A tyrosine near the C-terminus of the target, a DUF458 domain-containing protein from Alicyclobacillaceae, stood out in this binding site. It sat on a helix beside a β-sheet, and a 65-residue minibinder lay across both.

Target sequence: MEFWNPSKGSLNLEEVVSDIVGFMAEAPRETYRLIIGTDSQNRPAQGKTQFAMAIIIHRVGKGARYYFHRESHRIIRSLTQRLYTEAAMSVELGEKVQHYLREAGALRDIEVHLDIGEEGASRQLIREVVGWVTSSGYTAKIKPDSFGASKVADKYTKA

Starting binder: SNEIDLASFEHKGKDYFGVVTDEGIAIPFENSALELTPETVSNASPENKDIVKSFFKKLGVEIEL

In silico complex, binder last:
Amino acid sequence: MEFWNPSKGSLNLEEVVSDIVGFMAEAPRETYRLIIGTDSQNRPAQGKTQFAMAIIIHRVGKGARYYFHRESHRIIRSLTQRLYTEAAMSVELGEKVQHYLREAGALRDIEVHLDIGEEGASRQLIREVVGWVTSSGYTAKIKPDSFGASKVADKYTKA
Amino acid sequence: SNEIDLASFEHKGKDYFGVVTDEGIAIPFENSALELTPETVSNASPENKDIVKSFFKKLGVEIEL
């Protein structure tokens, strides 16, 4: 599995975790959030569902590093199956990240962020997926609205 | 104050995945990432500004750049 970062280029997962550990070690008194986010988009003309994954190490108030991975699968037309697949991919990635963090003596909590498509998922489905992610040992985050985006968007508007 | 927002979105037939933090925006492309700060967004190409606008619109926020 290959990830890439704008500054460091292509990295395998072990190299990603090593870079994350190094990033935290540079400023060990700061607060860090380790985040895995997964989303998908159907590409019907190609018969594919494209999955996008991000590993994010956030130095709260001080910046972040991002590691991106994309992969294509045979199209998944069911919204339910697609959401479960996103969650499963995130849990699986989290387990691999925790493996390397344990080897580095740097175990920490991982947040799993679930992004829901434009069509939306039922409240029941969302609750079931969140429950599964949480029961797998992660903090689950969903985006019920855009409160964070509104705050951040102010930084990008014309003065 | 420490919110991280991310979403999948489409712009002109291409699919993107955007992440925004308190430091900036990262939007991966097929062969590169668009990584911008608030400062550098004002100098971004018209095409890159449109991509950024599309990301915020997906998040429910319309902005002017």

All structures and binding outcomes described here were computed, not measured. Each candidate carried one or more binder mutations and was compared with the baseline, the best design up to that point.

The first candidate combined Asp5Ser and Ile25Met. Binder Asp5 had grazed target Lys143, Gly148 and Ala149, while Ile25 had packed on that tyrosine, Tyr156, and hydrogen-bonded to it through the backbone. Predicted affinity decreased sharply, and no reliable binding mode emerged. Flexible methionine may have fitted the ring less well than isoleucine, though either mutation could have been responsible.

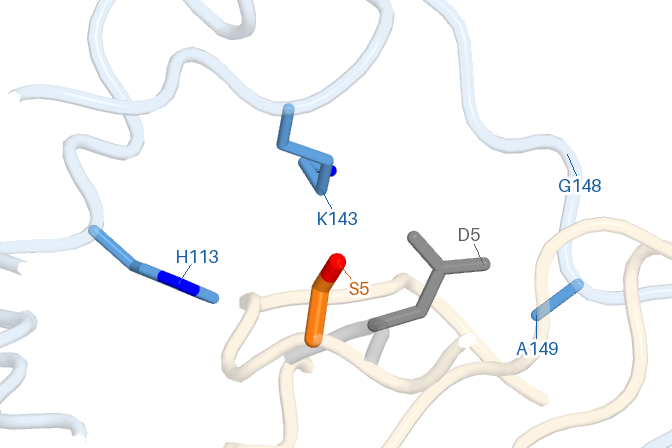
Asp5Ser near target Lys143, Gly148 and Ala149, with the old side chain gray, the new one orange and target residues blue. In every panel, a dashed line is a polar contact in that particular model; the discussion ignores those that don't recur across predictions.

Ile25Met appeared again with Ala26Val and Asn48Asp. Ala26, on the binder's third strand, had rested against target Tyr66 and Phe68; helical Asn48 had no lasting contact. The calculation strongly disfavored the set and could not place it with confidence. Suspicion fell on the shared methionine, although valine might also have crowded the aromatic rings.

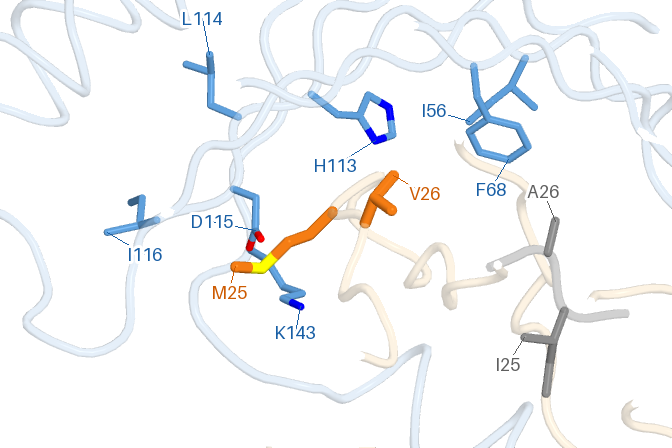
Ile25Met and Ala26Val laid onto the baseline pose, with target Ile56, Phe68 and His113.

Val19Thr, Ala26Glu and Pro38Ala came next. Val19, on the second strand, had shared Ala26's partners and also touched target Ile56, while loop residue Pro38 had leaned on target Lys155 and Tyr156. The trio was predicted to diminish binding. Ala38 kept its contacts, but Thr19 retained only Phe68 and Glu26 only Tyr66. Polar groups probably suited this hydrophobic patch poorly.

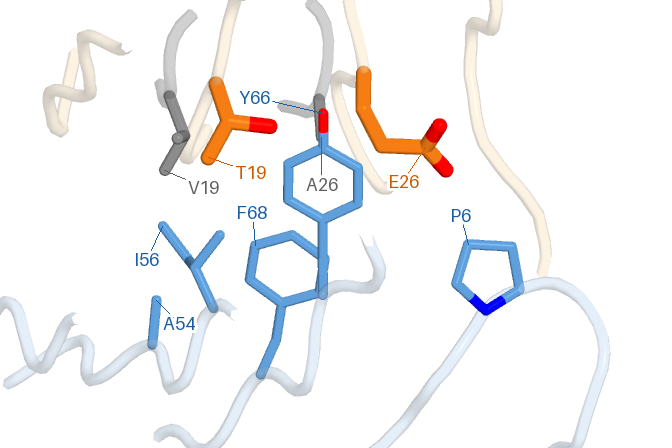
Val19Thr and Ala26Glu beside target Ile56, Tyr66 and Phe68.

Tyr16Gln and Ala33Arg altered a strand residue with no persistent contact and an alanine nestled against target Trp4 and Pro6. Predicted affinity fell steeply, leaving the complex ill-defined. A long, charged arginine may not have fitted where a methyl group had.

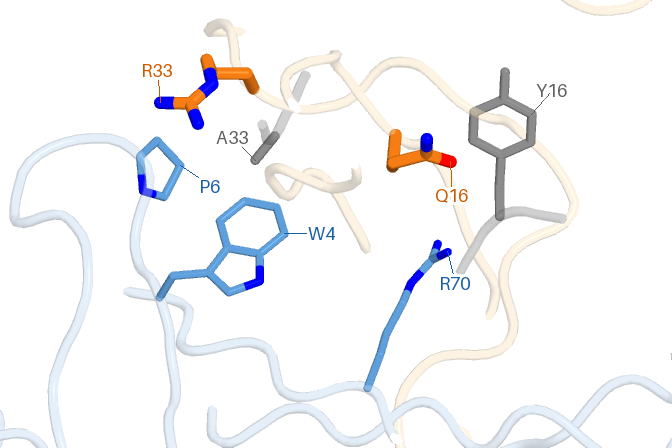
Ala33Arg and Tyr16Gln superposed on the baseline pose, near target Trp4, Pro6 and Arg70.

Phe17Ile was paired with Ser32Ile. Binder Phe17 had covered Ala52 and Ala54 on the target sheet, and Ser32 had brushed target Trp4. The pair was heavily disfavored by the calculation, with no dependable pose. Small alanines leave room above a sheet, which a broad ring plausibly filled better than isoleucine.

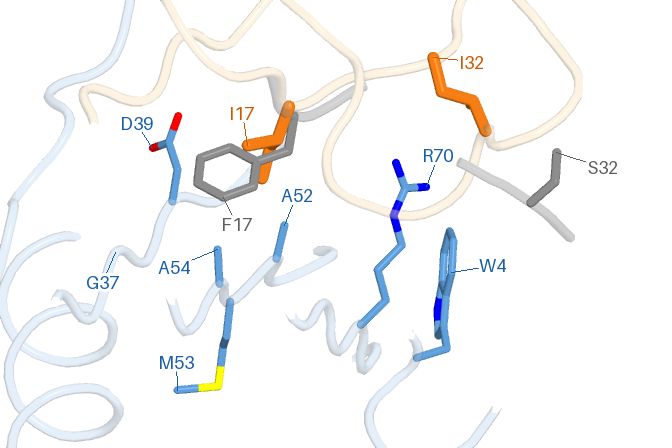
Phe17Ile and Ser32Ile overlaid on the baseline pose, with target Trp4, Ala52 and Ala54.

Asp22Asn, Thr37Ile and Glu64Asp all lay in loops. Asp22 had hydrogen-bonded to target His58, Gly61 and Lys155; the other two had skimmed the region around target Tyr156. Together they were predicted to diminish binding greatly, and the binder's position became uncertain. Losing a negative charge beside a basic target loop was one possible cause.

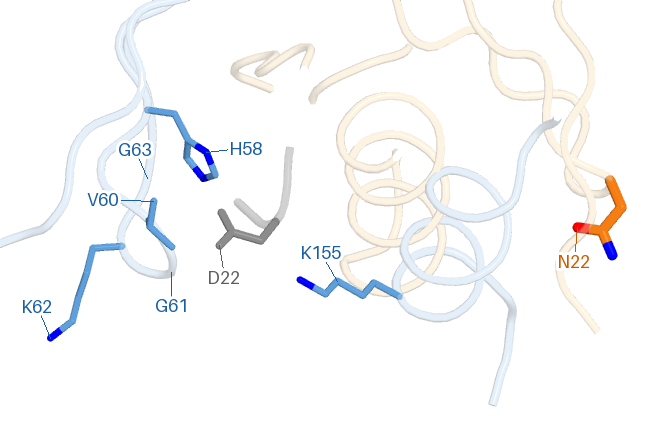
Asp22Asn laid onto the baseline pose, among target His58, Gly61 and Lys155.

Another candidate joined Tyr16Thr, Glu23Asp and Lys58His. Binder Glu23 had lain against target Lys62 and Gly63, and helical Lys58 had formed a salt bridge with target Glu118. Predicted affinity dropped markedly, without a credible complex. Shorter, mostly neutral histidine would struggle to keep that bridge, but removing Tyr16 might also have disturbed the binder's fold.

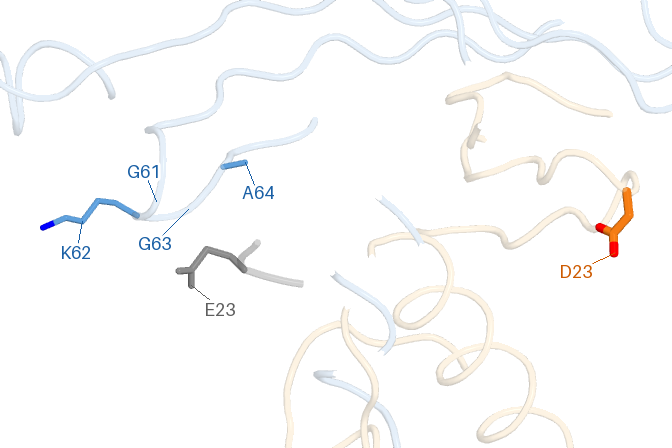
Glu23Asp superposed on the baseline pose, beside target Gly61, Lys62 and Gly63.

Pro28Phe was tested alone. The proline, on the third strand, had touched target Trp4 and Phe68. This mutation was predicted to boost binding greatly and became the baseline. Phe28 kept both partners and added target Pro6 and Tyr66, so its ring probably filled out the aromatic cluster. Replacing proline also supplied a backbone NH, which generally suits a strand.

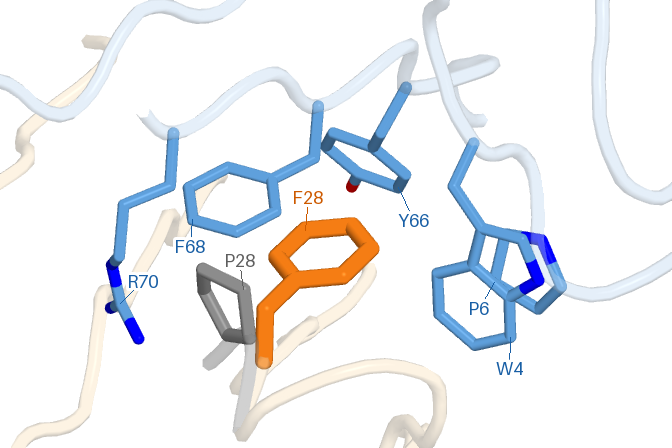
Pro28Phe among target Trp4, Pro6, Tyr66 and Phe68.

On that background came Phe9Ser, Phe17Leu and Glu23Leu. Phe9 had only grazed target Gln41, Phe17 had packed on target Ala52, Ala54 and Phe68, and Glu23 now hydrogen-bonded to target His58 and the Gly61 backbone. The calculation strongly disfavored the combination. Ser9 and Leu17 kept the same partners, whereas Leu23 lost both hydrogen bonds. That loss may have contributed, as may removing two aromatic rings.

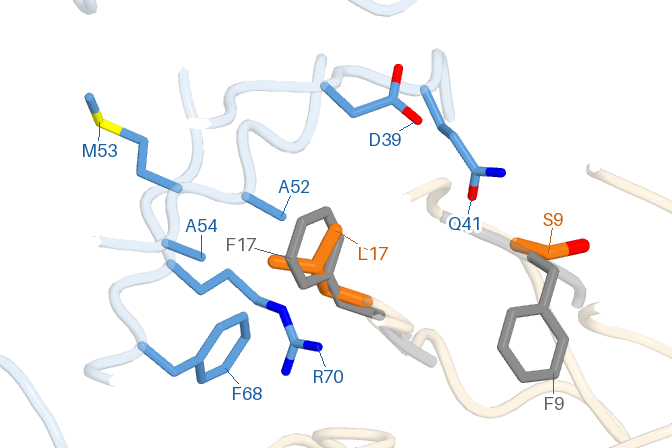
Phe17Leu and Phe9Ser near target Gln41, Ala52, Ala54 and Phe68.

Phe9Arg and Leu59Phe changed the same first-strand phenylalanine and a helical leucine that had touched target Ala149. Predicted affinity decreased substantially. Both replacements kept the original contacts, which left the result largely unexplained; Phe9 may have supported the binder's own structure.

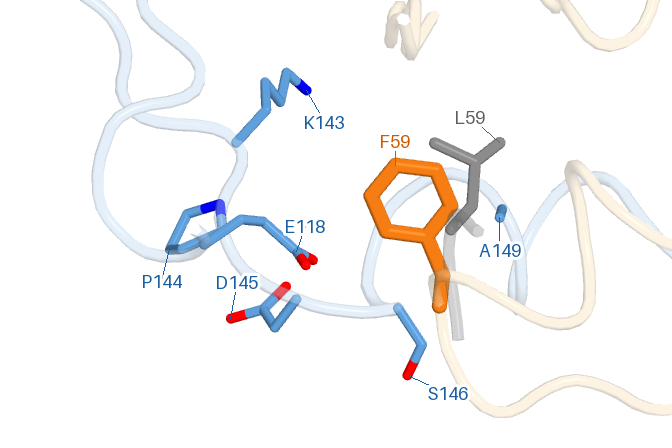
Leu59Phe near target Lys143, Ser146 and Ala149.

Asn2Asp accompanied Thr21Leu. Asn2 had touched target Val60 and made a backbone hydrogen bond to target Arg33. Thr21, on the second strand, had met target His58 and bonded through its backbone to Tyr156. Predicted affinity increased, and both mutations entered the baseline. The backbone bonds survived, Asp2 left Val60, and Leu21 added packing on target Tyr66. Greater hydrophobic coverage or a negative charge near Arg33 could each have helped.

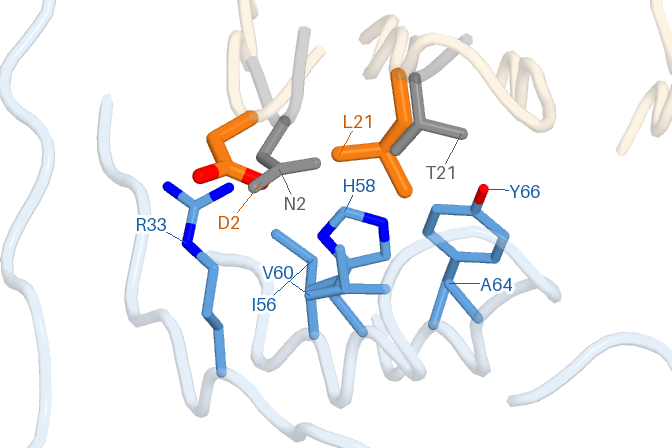
Thr21Leu and Asn2Asp with target Arg33, His58, Val60 and Tyr66.

Asp5Leu, Glu23Gln and Leu59Asn followed. Asp5 had rested on target Pro144, Glu23 still held its hydrogen bonds, and Leu59 now scarcely reached the target. Predicted affinity was essentially unchanged, so the baseline stood. Leu5 extended to target Ala149 and Val152, while Gln23 lost the bonds to His58 and Gly61. Either gains offset losses or those bonds were dispensable.

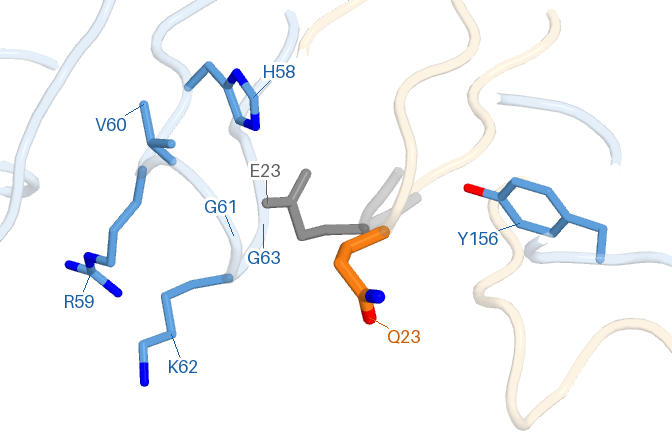
Glu23Gln beside target His58, Gly61 and Lys62.

Glu3Lys, Ser8Lys and Ile63Thr were tried together. Glu3 had touched target Val152; Ser8, on the first strand, had hydrogen-bonded to target Asp39 and touched Gln41; Ile63 had packed on target Ala153, Tyr156 and Thr157. The set was predicted to diminish binding severely. Lys3 stayed on Val152 and Lys8 spread to target Ser40 and Gln50, but Thr63 kept only Thr157. Added positive charge near a lysine-rich target segment, or lost packing, may have outweighed the wider reach.

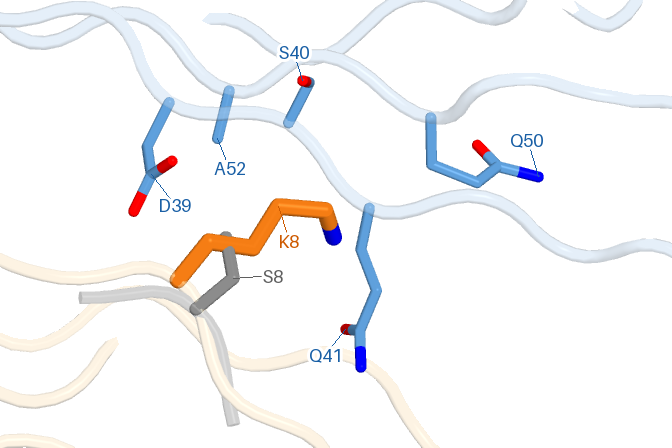
Ser8Lys against target Asp39, Ser40, Gln41 and Gln50.

Asn31Leu and Lys58Gln, at residues then barely reaching target Trp4 and Glu118 respectively, were combined with Glu64Gly, where the backbone had hydrogen-bonded to target Thr157 and Lys158. The calculation disfavored this candidate by a wide margin and found no trustworthy pose. Glycine's flexibility might have loosened the pairing of the two tails.

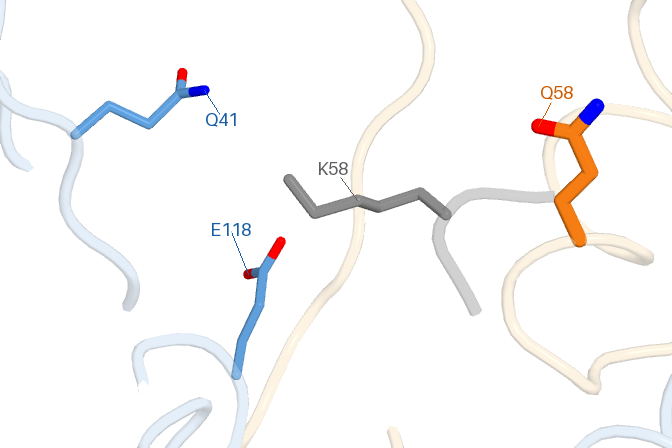
Lys58Gln overlaid on the baseline pose, near target Gln41 and Glu118.

Ser8Met, Phe28His and Leu65Val revisited the serine at target Asp39 and the ring in the aromatic cluster, and shortened a terminal residue that lightly touched target Tyr156 and Lys158. They were predicted to boost binding, and all three were carried forward. Met8 kept the backbone bond to Asp39 and packed across target Asp39, Ser40, Gln41, Gln50 and Ala52. His28 gave up Pro6 and Tyr66 but kept Trp4 and Phe68 and gained hydrogen bonds to target Arg70. Val65 changed little. Uncharged bulk and a polar ring both plausibly helped, though neither was tested alone.

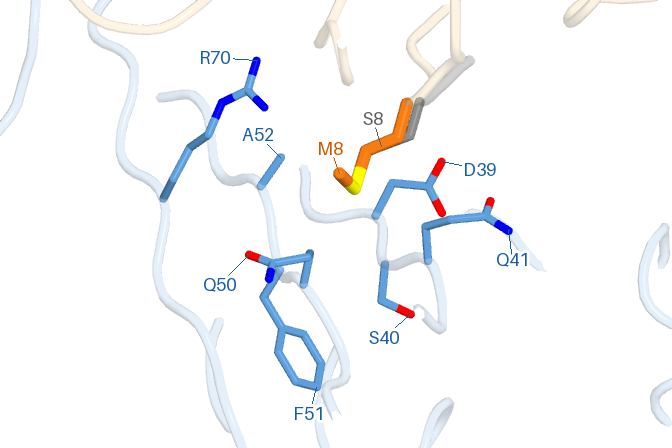
Ser8Met with target Asp39, Gln41, Gln50 and Ala52.

Ile4Val and Ile63Met altered a loop residue packed on target Ile35 and His113 and another that now only skimmed target Ala153 and Thr157. Predicted affinity stayed about level, and neither was kept. Val4 lost Ile35 while Met63 packed on Tyr156 and Thr157, perhaps an even trade.

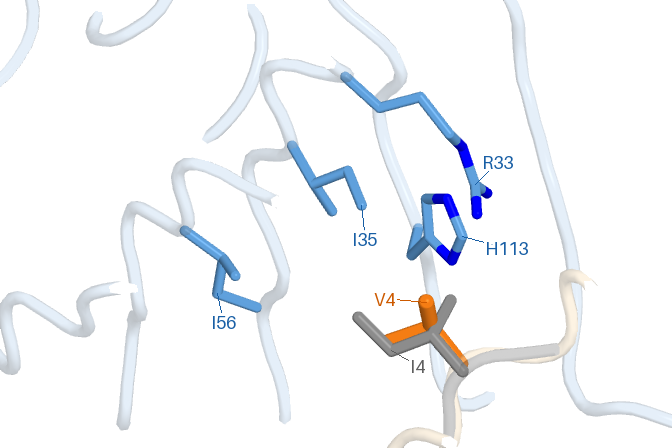
Ile4Val near target Ile35 and His113.

The best design carried Asn2Asp, Ser8Met, Thr21Leu, Pro28His and Leu65Val. Its interface was modelled with confidence, and the calculation strongly favored it over the start.

Final binder: SDEIDLAMFEHKGKDYFGVVLDEGIAIHFENSALELTPETVSNASPENKDIVKSFFKKLGVEIEV

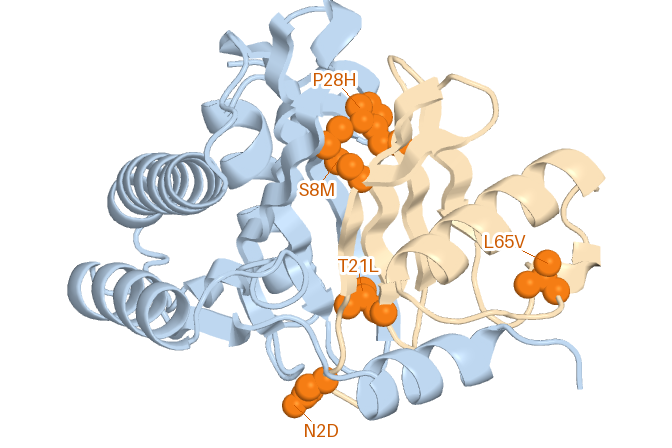
The final complex, with the target pale blue, the binder pale orange and side chains that differ from the start as orange spheres.

Overall, the predictions favored hydrophobic coverage of the target sheet: binder Phe17 over Ala52 and Ala54, Val19 and Leu21 against Tyr66, and small alanines at binder positions 26 and 33. The clearest lesson was a ring at position 28 against target Trp4 and Phe68, with histidine also able to bond to Arg70. The favored design placed a long, uncharged side chain at position 8, surrounded target Tyr156 with Val20, Ile25, Pro38, Val41 and Phe56, and kept acidic residues at 22 and 23, though Gln23 was tolerated in one combination.

The calculation disfavored candidates that put polar groups on the hydrophobic patch, enlarged those alanines, added positive charge, or removed the rings at binder positions 9, 16 and 17. Because those mutations came in groups, each remained a caution rather than a rule.